The target is L-seryl-tRNA(Sec) selenium transferase from Pseudomonadota.

Target sequence: MQSHPLKRALRADKMTLAALEATLRLYLHPEKLAAELPTLRLLTRQADEIRLQGERMRAALAAHYADFDLRVEPCLSQIGSGSLPVDRLPSAALTLTPRDGRGSRLEALAARWRQLPVPVIGRIYDGRLWLDLRCLEDESRFMEMLLR

Starting minibinder sequence: SLPNVKLEDYLRFREMFEEMLEEVREEIEELQKEFKRKSGGKPLSPATMNLLKLNAIMIAIKHFEKLAEVMKKVGYSMKDVAEVYKSFVDELR

Co-folded model of the target and the binder:
Amino acid sequence: MQSHPLKRALRADKMTLAALEATLRLYLHPEKLAAELPTLRLLTRQADEIRLQGERMRAALAAHYADFDLRVEPCLSQIGSGSLPVDRLPSAALTLTPRDGRGSRLEALAARWRQLPVPVIGRIYDGRLWLDLRCLEDESRFMEMLLR
Amino acid sequence: SLPNVKLEDYLRFREMFEEMLEEVREEIEELQKEFKRKSGGKPLSPATMNLLKLNAIMIAIKHFEKLAEVMKKVGYSMKDVAEVYKSFVDELR
């Protein structure tokens, strides 16, 4: 090509390029979104589906985490800047509340989960550790990790 | 080949895309730094990586919509907008 109007080549790192390609596929083939963009399929998950997943997980985790009251609670997935309709999506979270009410026990659990070979990151607020389940795809491996 | 898009408009939109690309890159870099900080530098879990990817996609969509709005105000259809955007993305390697 003769260095005409496109004198500077466009460049992007892998994460940026992947995000731009996902945007392109969304607008070219909106009818195939879930099939062609598995990551974006997570945006379409319904809160009741996520809640049912959470109830299975809670049931399986309860004995191992007996020092905590485990619940499945509604939450909002915060994705993006908060200015778009999809930025706050109805979701469900697994919550863990120390039965003894001690915040130090909650901080210790969070720290222990961060020390796992693949860290588990929850948010601590309102006296509970919150794990939003929207983006959890490999439930079996996740459960194995938490049950050790 | 974009037969419905004037060359001067295409070049203008390319300049706008270059500016947008820089902003998207910076926002995604900051996003990645925040996730790495939260993990203490350890590998992200699959769920956390999915959340990172989702946030990155939302950043890209936000900026695409700004560019698309400008193109539509000039008079281009959404099909033309998508084809112009595709030509810019195809140029990235």

All structures here were predicted, and every outcome was computed from their interfaces rather than measured.

## Variant 1: L51Q

L51Q left predicted binding about the same as in the starting design, which remained the template. Leucine at this position in binder helix 2 lay against target C135, and glutamine did likewise. In this pose, the contact apparently did not require a fully hydrophobic side chain.

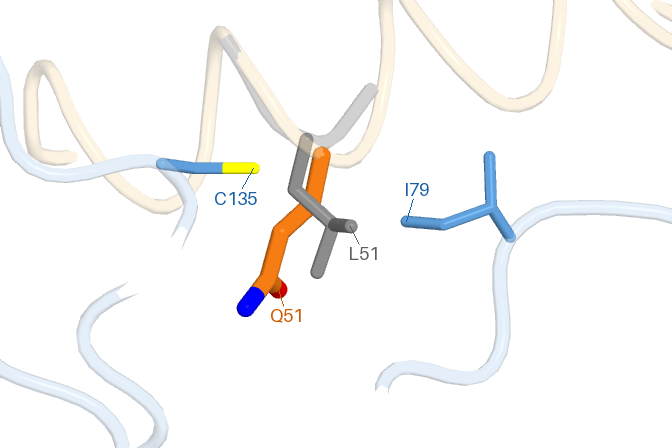
L51Q beside target I79 and C135, with the old side chain gray, the new one orange and target residues blue. Dashes in these pictures mark polar contacts in a single prediction; only those that persist from model to model count as bonds in the text.

## Variant 2: I57T

With I57T in helix 2, the modelled interface improved, and this variant became the template. Isoleucine had touched target A19, A22, T39 and L40, whereas the smaller, more polar threonine kept only A22.

The binder also shifted. Its L51, N55 and M58 met target L89, T44 and L37, respectively, while its K42 left target Q115 and P119 and its A47 left target L136. The benefit probably came from this new seating more than from threonine's own contact.

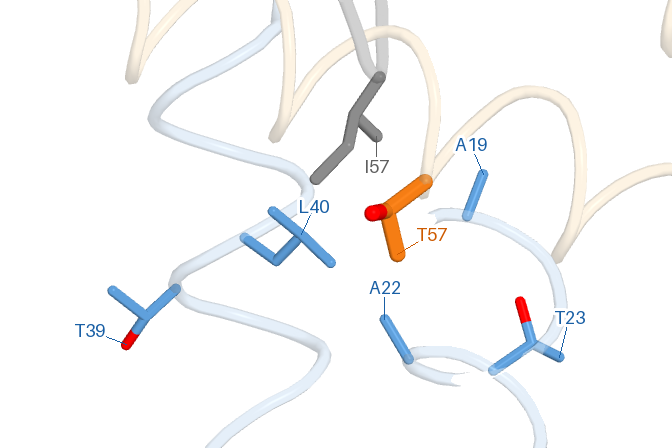
I57T among target A19, A22, T23, T39 and L40.

## Variant 3: N50E/E65D

The helix 2 edits N50E/E65D came out level with the template and were not kept. Glutamate 50 rested against target P85, which asparagine had only grazed, and binder L54 reached target L84. The shorter aspartate 65 preserved the hydrogen bond to target Y27 but lost the salt bridge to target R41. These changes may have offset each other, or each may have mattered little.

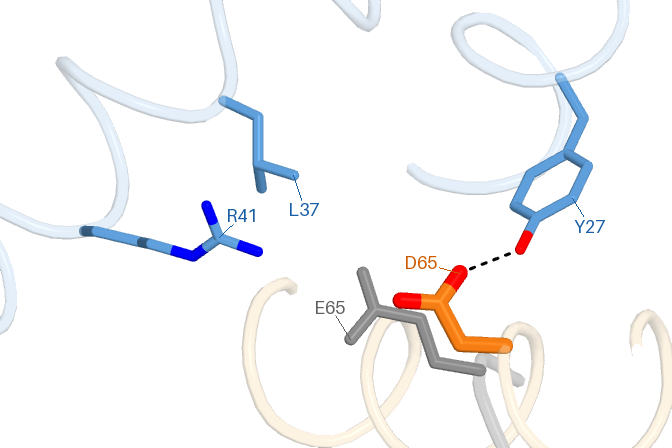
E65D with target Y27, L37 and R41.

## Variant 4: L51Q

On the template containing T57, L51Q was predicted to diminish binding and was set aside. Leucine 51 now lay against target L89, but glutamine sat at target C135 in a shifted pose. Binder K42 and N50 recovered contacts from the starting design, while binder L54, N55 and T57 lost target L40, T44 and A22. The edit therefore seemed to undo part of the reseating that followed I57T.

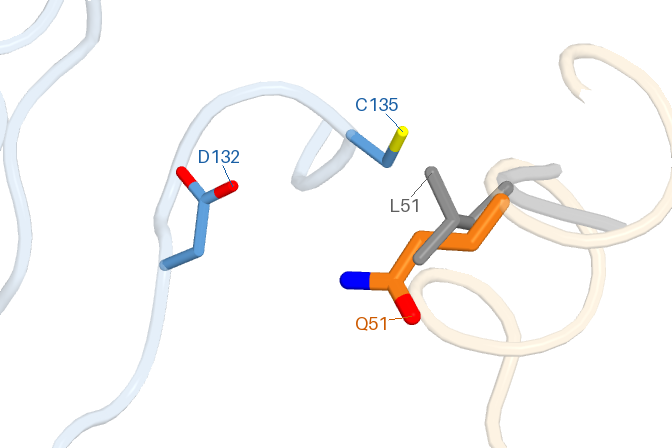
L51Q near target D132 and C135, with the old binder laid onto the new pose.

## Variant 5: I28V/N55T

I28V/N55T made no appreciable difference in the prediction, so the template stood. In helix 1, valine 28 kept target M15 but lost T16, which binder R25 picked up. In helix 2, threonine 55 stayed against target T44 without asparagine's hydrogen bond to target Q46. Binder Y85 gained a hydrogen bond to the backbone of target L20, possibly helping to compensate.

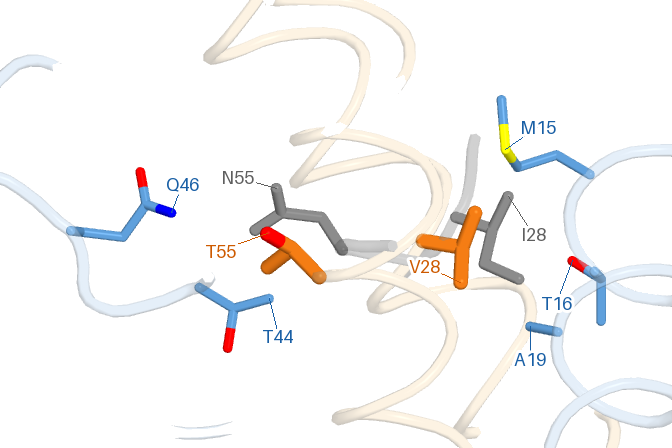
I28V/N55T with target M15, T16, A19, T44 and Q46.

## Variant 6: A60D/F64K

A60D/F64K came out far behind in the prediction and was dropped. In the template's helix 2, A60 sat against target A19 and L20, and F64 against target T23 and Y27. The variant could not be placed reliably, leaving its contacts unknown. Burying charges on this largely nonpolar surface would probably be costly, although neither edit was tested alone.

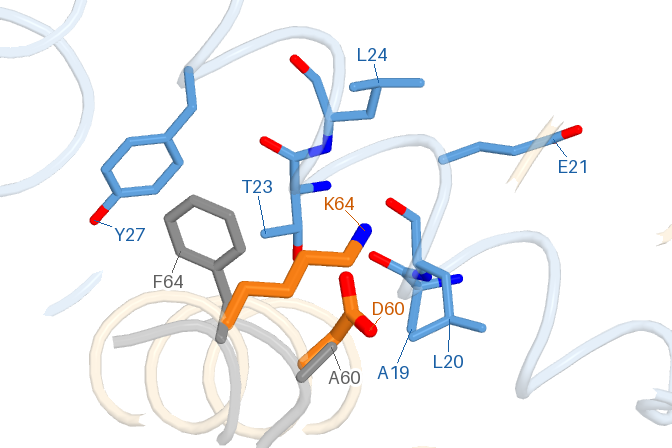
A60D/F64K laid onto the earlier pose, beside target A19, L20, E21, T23, L24 and Y27.

## Variant 7: I28Y/L51T

I28Y/L51T was expected to reduce affinity sharply and was discarded. Binder I28 had contacted target M15 and T16, and binder L51 target L89, but no dependable arrangement emerged for the variant. Tyrosine may have been too bulky where valine had been tolerated, or threonine too short to replace leucine. The paired edits left both explanations open.

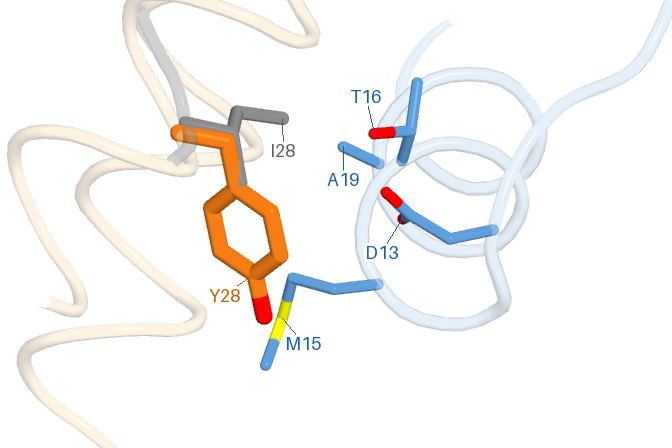
I28Y superimposed on the earlier pose, near target D13, M15, T16 and A19.

## Variant 8: T48E/F88L

T48E/F88L was predicted to boost binding, and both edits joined I57T in the template. In helix 2, glutamate 48 lay against target P90, whereas threonine had lacked a consistent partner. Position 88 in helix 3 had no persistent target contact with either side chain.

Elsewhere, binder F35 met target Q46, and binder K38 formed a hydrogen bond to that residue and a salt bridge to target D48. Binder R14, F17 and E18 lost target L10. The new contacts toward the end of helix 1 plausibly outweighed those losses, but neither edit could be credited alone.

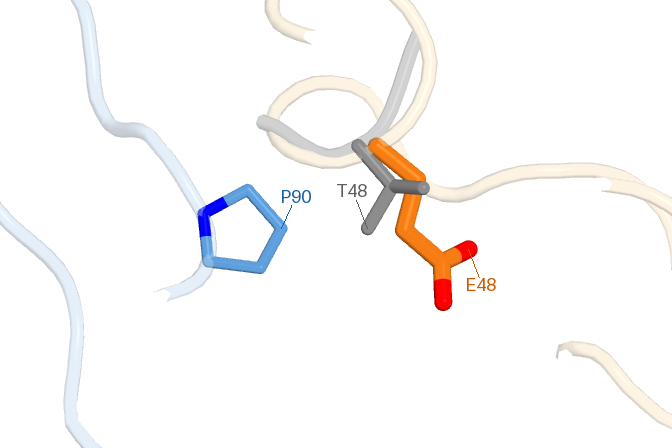
T48E beside target P90, with the old binder laid onto the new pose.

## Variant 9: E18A/L54I

The modelled interface deteriorated with E18A/L54I, and the template was retained. Position 18 in helix 1 only brushed target L6 before and after. In helix 2, L54 had touched target L43 and L89, whereas isoleucine met L40 instead. Binder F35 and K38 lost their contacts at target Q46 and D48, and gains elsewhere, including a salt bridge from binder E65 to target R41, apparently did not compensate.

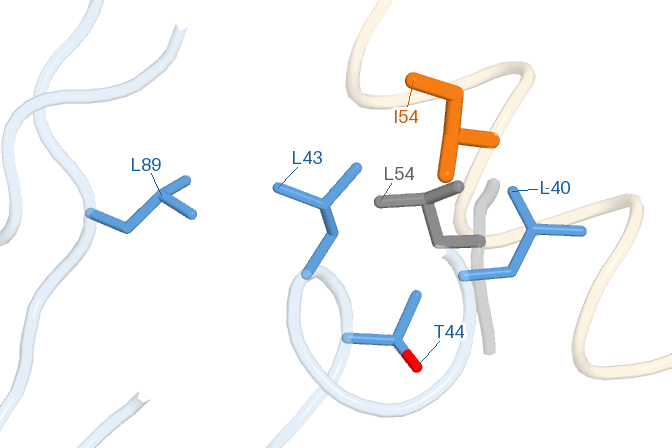
L54I among target L40, L43, T44 and L89.

## Variant 10: L54I

L54I alone also came out behind in the prediction and was not kept, showing that the decline did not require E18A. Isoleucine gave up target L43 and L89 and merely skimmed L40 and T44, and the contacts of binder F35 and K38 disappeared again. Isoleucine is similar to leucine in size and hydrophobicity but branches nearer the backbone, so shape was the likely problem.

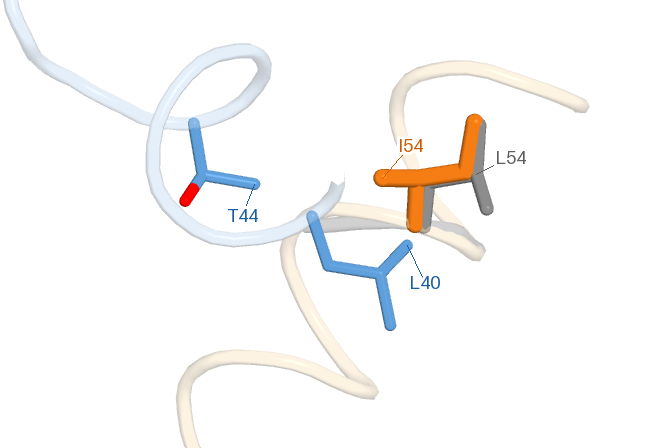
L54I near target L40 and T44, with the old binder overlaid on the new pose.

## Variant 11: L51Q/M58Y

L51Q/M58Y was expected to enhance affinity, and both helix 2 edits entered the template. Leucine 51 had rested against target T44, Q46 and P90. Glutamine instead touched target L89 and formed hydrogen bonds to target R134 and the L43 backbone, a setting suited to an amide that can both donate and accept. Tyrosine 58 kept methionine's partners, target L40, R41 and T44.

Glutamine 51 had been neutral or unfavorable on earlier templates, where it sat at target C135 without these bonds. Its value may thus have depended on the pose, though the broader ring of binder Y58 could also have supplied the gain.

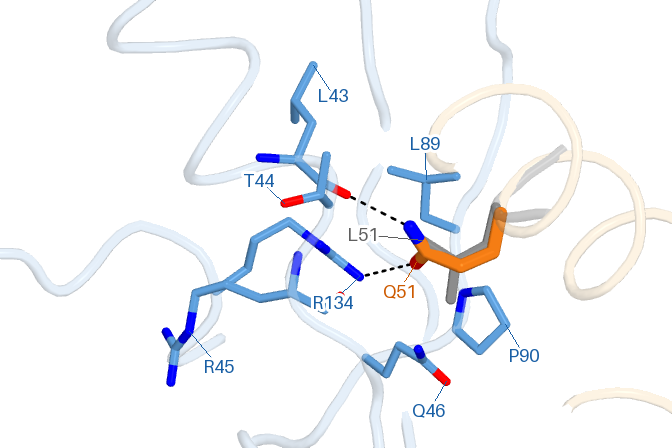
L51Q with target L43, T44, R45, Q46, L89, P90 and R134.

## Variant 12: E18Q/A47V

With E18Q/A47V, the modelled interface deteriorated severely, and neither edit was carried forward. Binder position 18 exchanged target L6 for L10. In helix 2, A47 had fitted against target L89 and P90, but valine lay at target C135, L136 and F142 as the binder moved, and binder F35 and K38 lost target Q46. Valine's extra bulk may have prevented the close approach that alanine allowed.

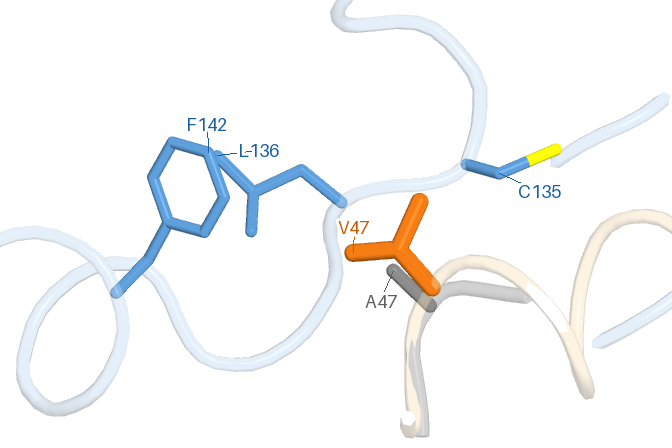
A47V beside target C135, L136 and F142, with the old binder laid onto the new pose.

## Variant 13: I28G/A82M

I28G/A82M fell far behind the template in the prediction and was dropped. Binder I28 had covered target M15 and T16, and A82 in helix 3 had abutted target Y27. The variant's placement was too uncertain to assign contacts. Glycine removes side-chain packing and can destabilize a helix, while methionine might crowd a space that suited alanine. Either could have been responsible.

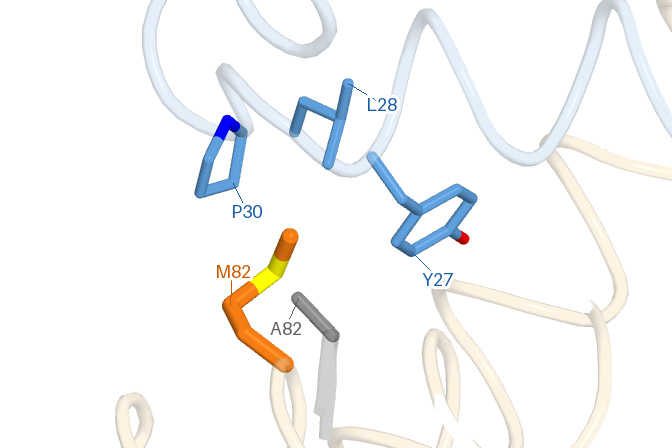
A82M laid onto the earlier pose, near target Y27, L28 and P30.

## Variant 14: A47V/E91Y

A47V/E91Y was predicted to diminish binding, leaving the template unchanged. Position 47 again moved from target L89 and P90 to C135, L136 and F142. In helix 3, the backbone of E91 had hydrogen-bonded to target K7, whereas tyrosine found no lasting partner. A similar displacement in both A47V variants pointed to valine as its cause, although that edit was never isolated.

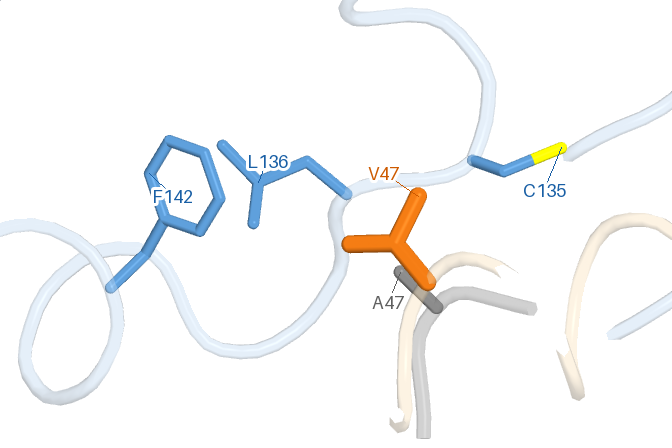
A47V with target C135, L136 and F142, the old binder superimposed on the new pose.

## Variant 15: R25N

The helix 1 edit R25N was expected to reduce affinity greatly and was not adopted. Arginine had lain against target L10, while asparagine hydrogen-bonded to target T16 and the R11 backbone. The pose shifted, separating binder L21 from target L6 and L20, and binder N50 from target V86. The new hydrogen bonds apparently could not repay the loss of nonpolar packing.

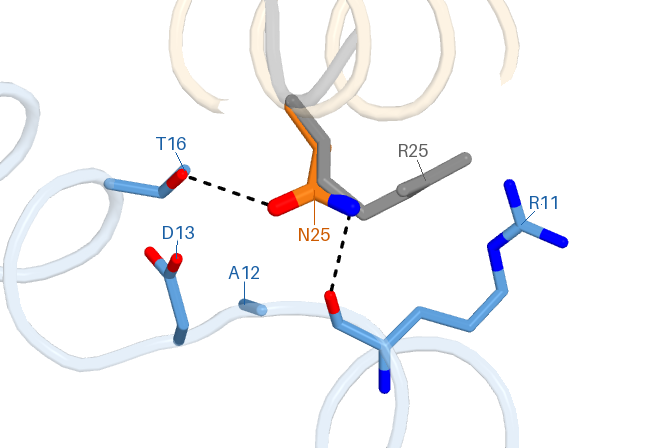
R25N near target R11, A12, D13 and T16, with the old binder laid onto the new pose.

## Variant 16: I28V/Q51R

I28V/Q51R came out far behind in the prediction and was not kept. Valine 28 again retained target M15 and lost T16. Arginine 51 still touched target L89 but lacked glutamine's hydrogen bonds to target L43 and R134, and binder F35 and K38 lost target Q46. Because I28V had been tolerated in an earlier pairing, Q51R was the likelier cause, perhaps by bringing a long, positive side chain near target R134.

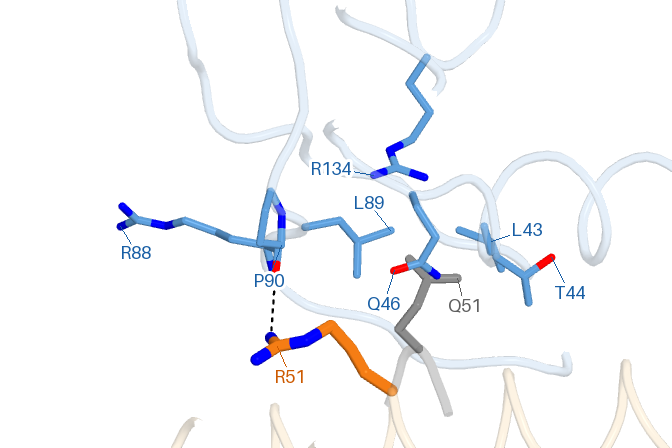
Q51R among target L43, T44, Q46, R88, L89, P90 and R134.

## What the predictions favored

The best design was variant 11, carrying T48E/L51Q/I57T/M58Y/F88L, and it came out far ahead of the start in the prediction.

Final sequence: SLPNVKLEDYLRFREMFEEMLEEVREEIEELQKEFKRKSGGKPLSPAEMNQLKLNATYIAIKHFEKLAEVMKKVGYSMKDVAEVYKSLVDELR

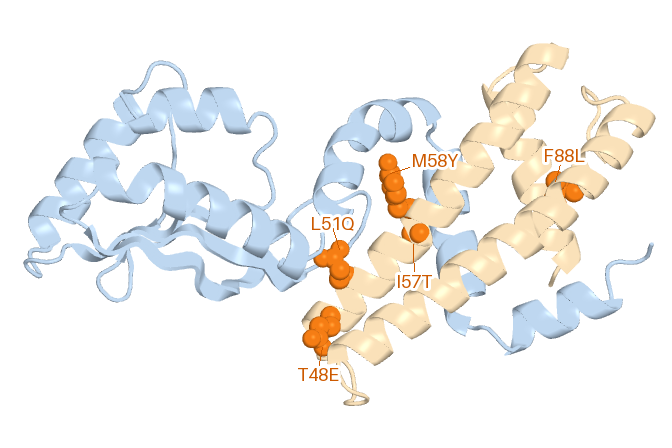
The final complex, with the target pale blue, the binder pale orange and side chains that differ from the start as orange spheres.

The predictions favored seating binder helix 2 against target L40 to T44 and L89 to P90. Threonine at binder position 57 appeared to encourage this pose, although it made no final contact. The preferred binder side chains were a small alanine at 47, leucine rather than isoleucine at 54, and a neutral, hydrogen-bonding glutamine at 51 paired with tyrosine at 58. Binder E48 and L88 helped as a pair, but neither had a final contact to explain the benefit.

The target helix spanning M15 to Y27 was best matched by nonpolar binder residues: a medium aliphatic side chain at 28, alanines at 60 and 82, and an aromatic ring at 64. The favored designs also kept binder R25, whose long side chain finally lay on target L10, and binder F35 and K38 at target Q46 and D48.

The predictions disfavored asparagine at binder position 25 and, on evidence from paired edits, charges at 60 and 64, glycine or tyrosine at 28, valine at 47 and arginine at 51. Once the binder had reseated, every variant that drew it back toward target C135 came out behind, even when it gained contacts there.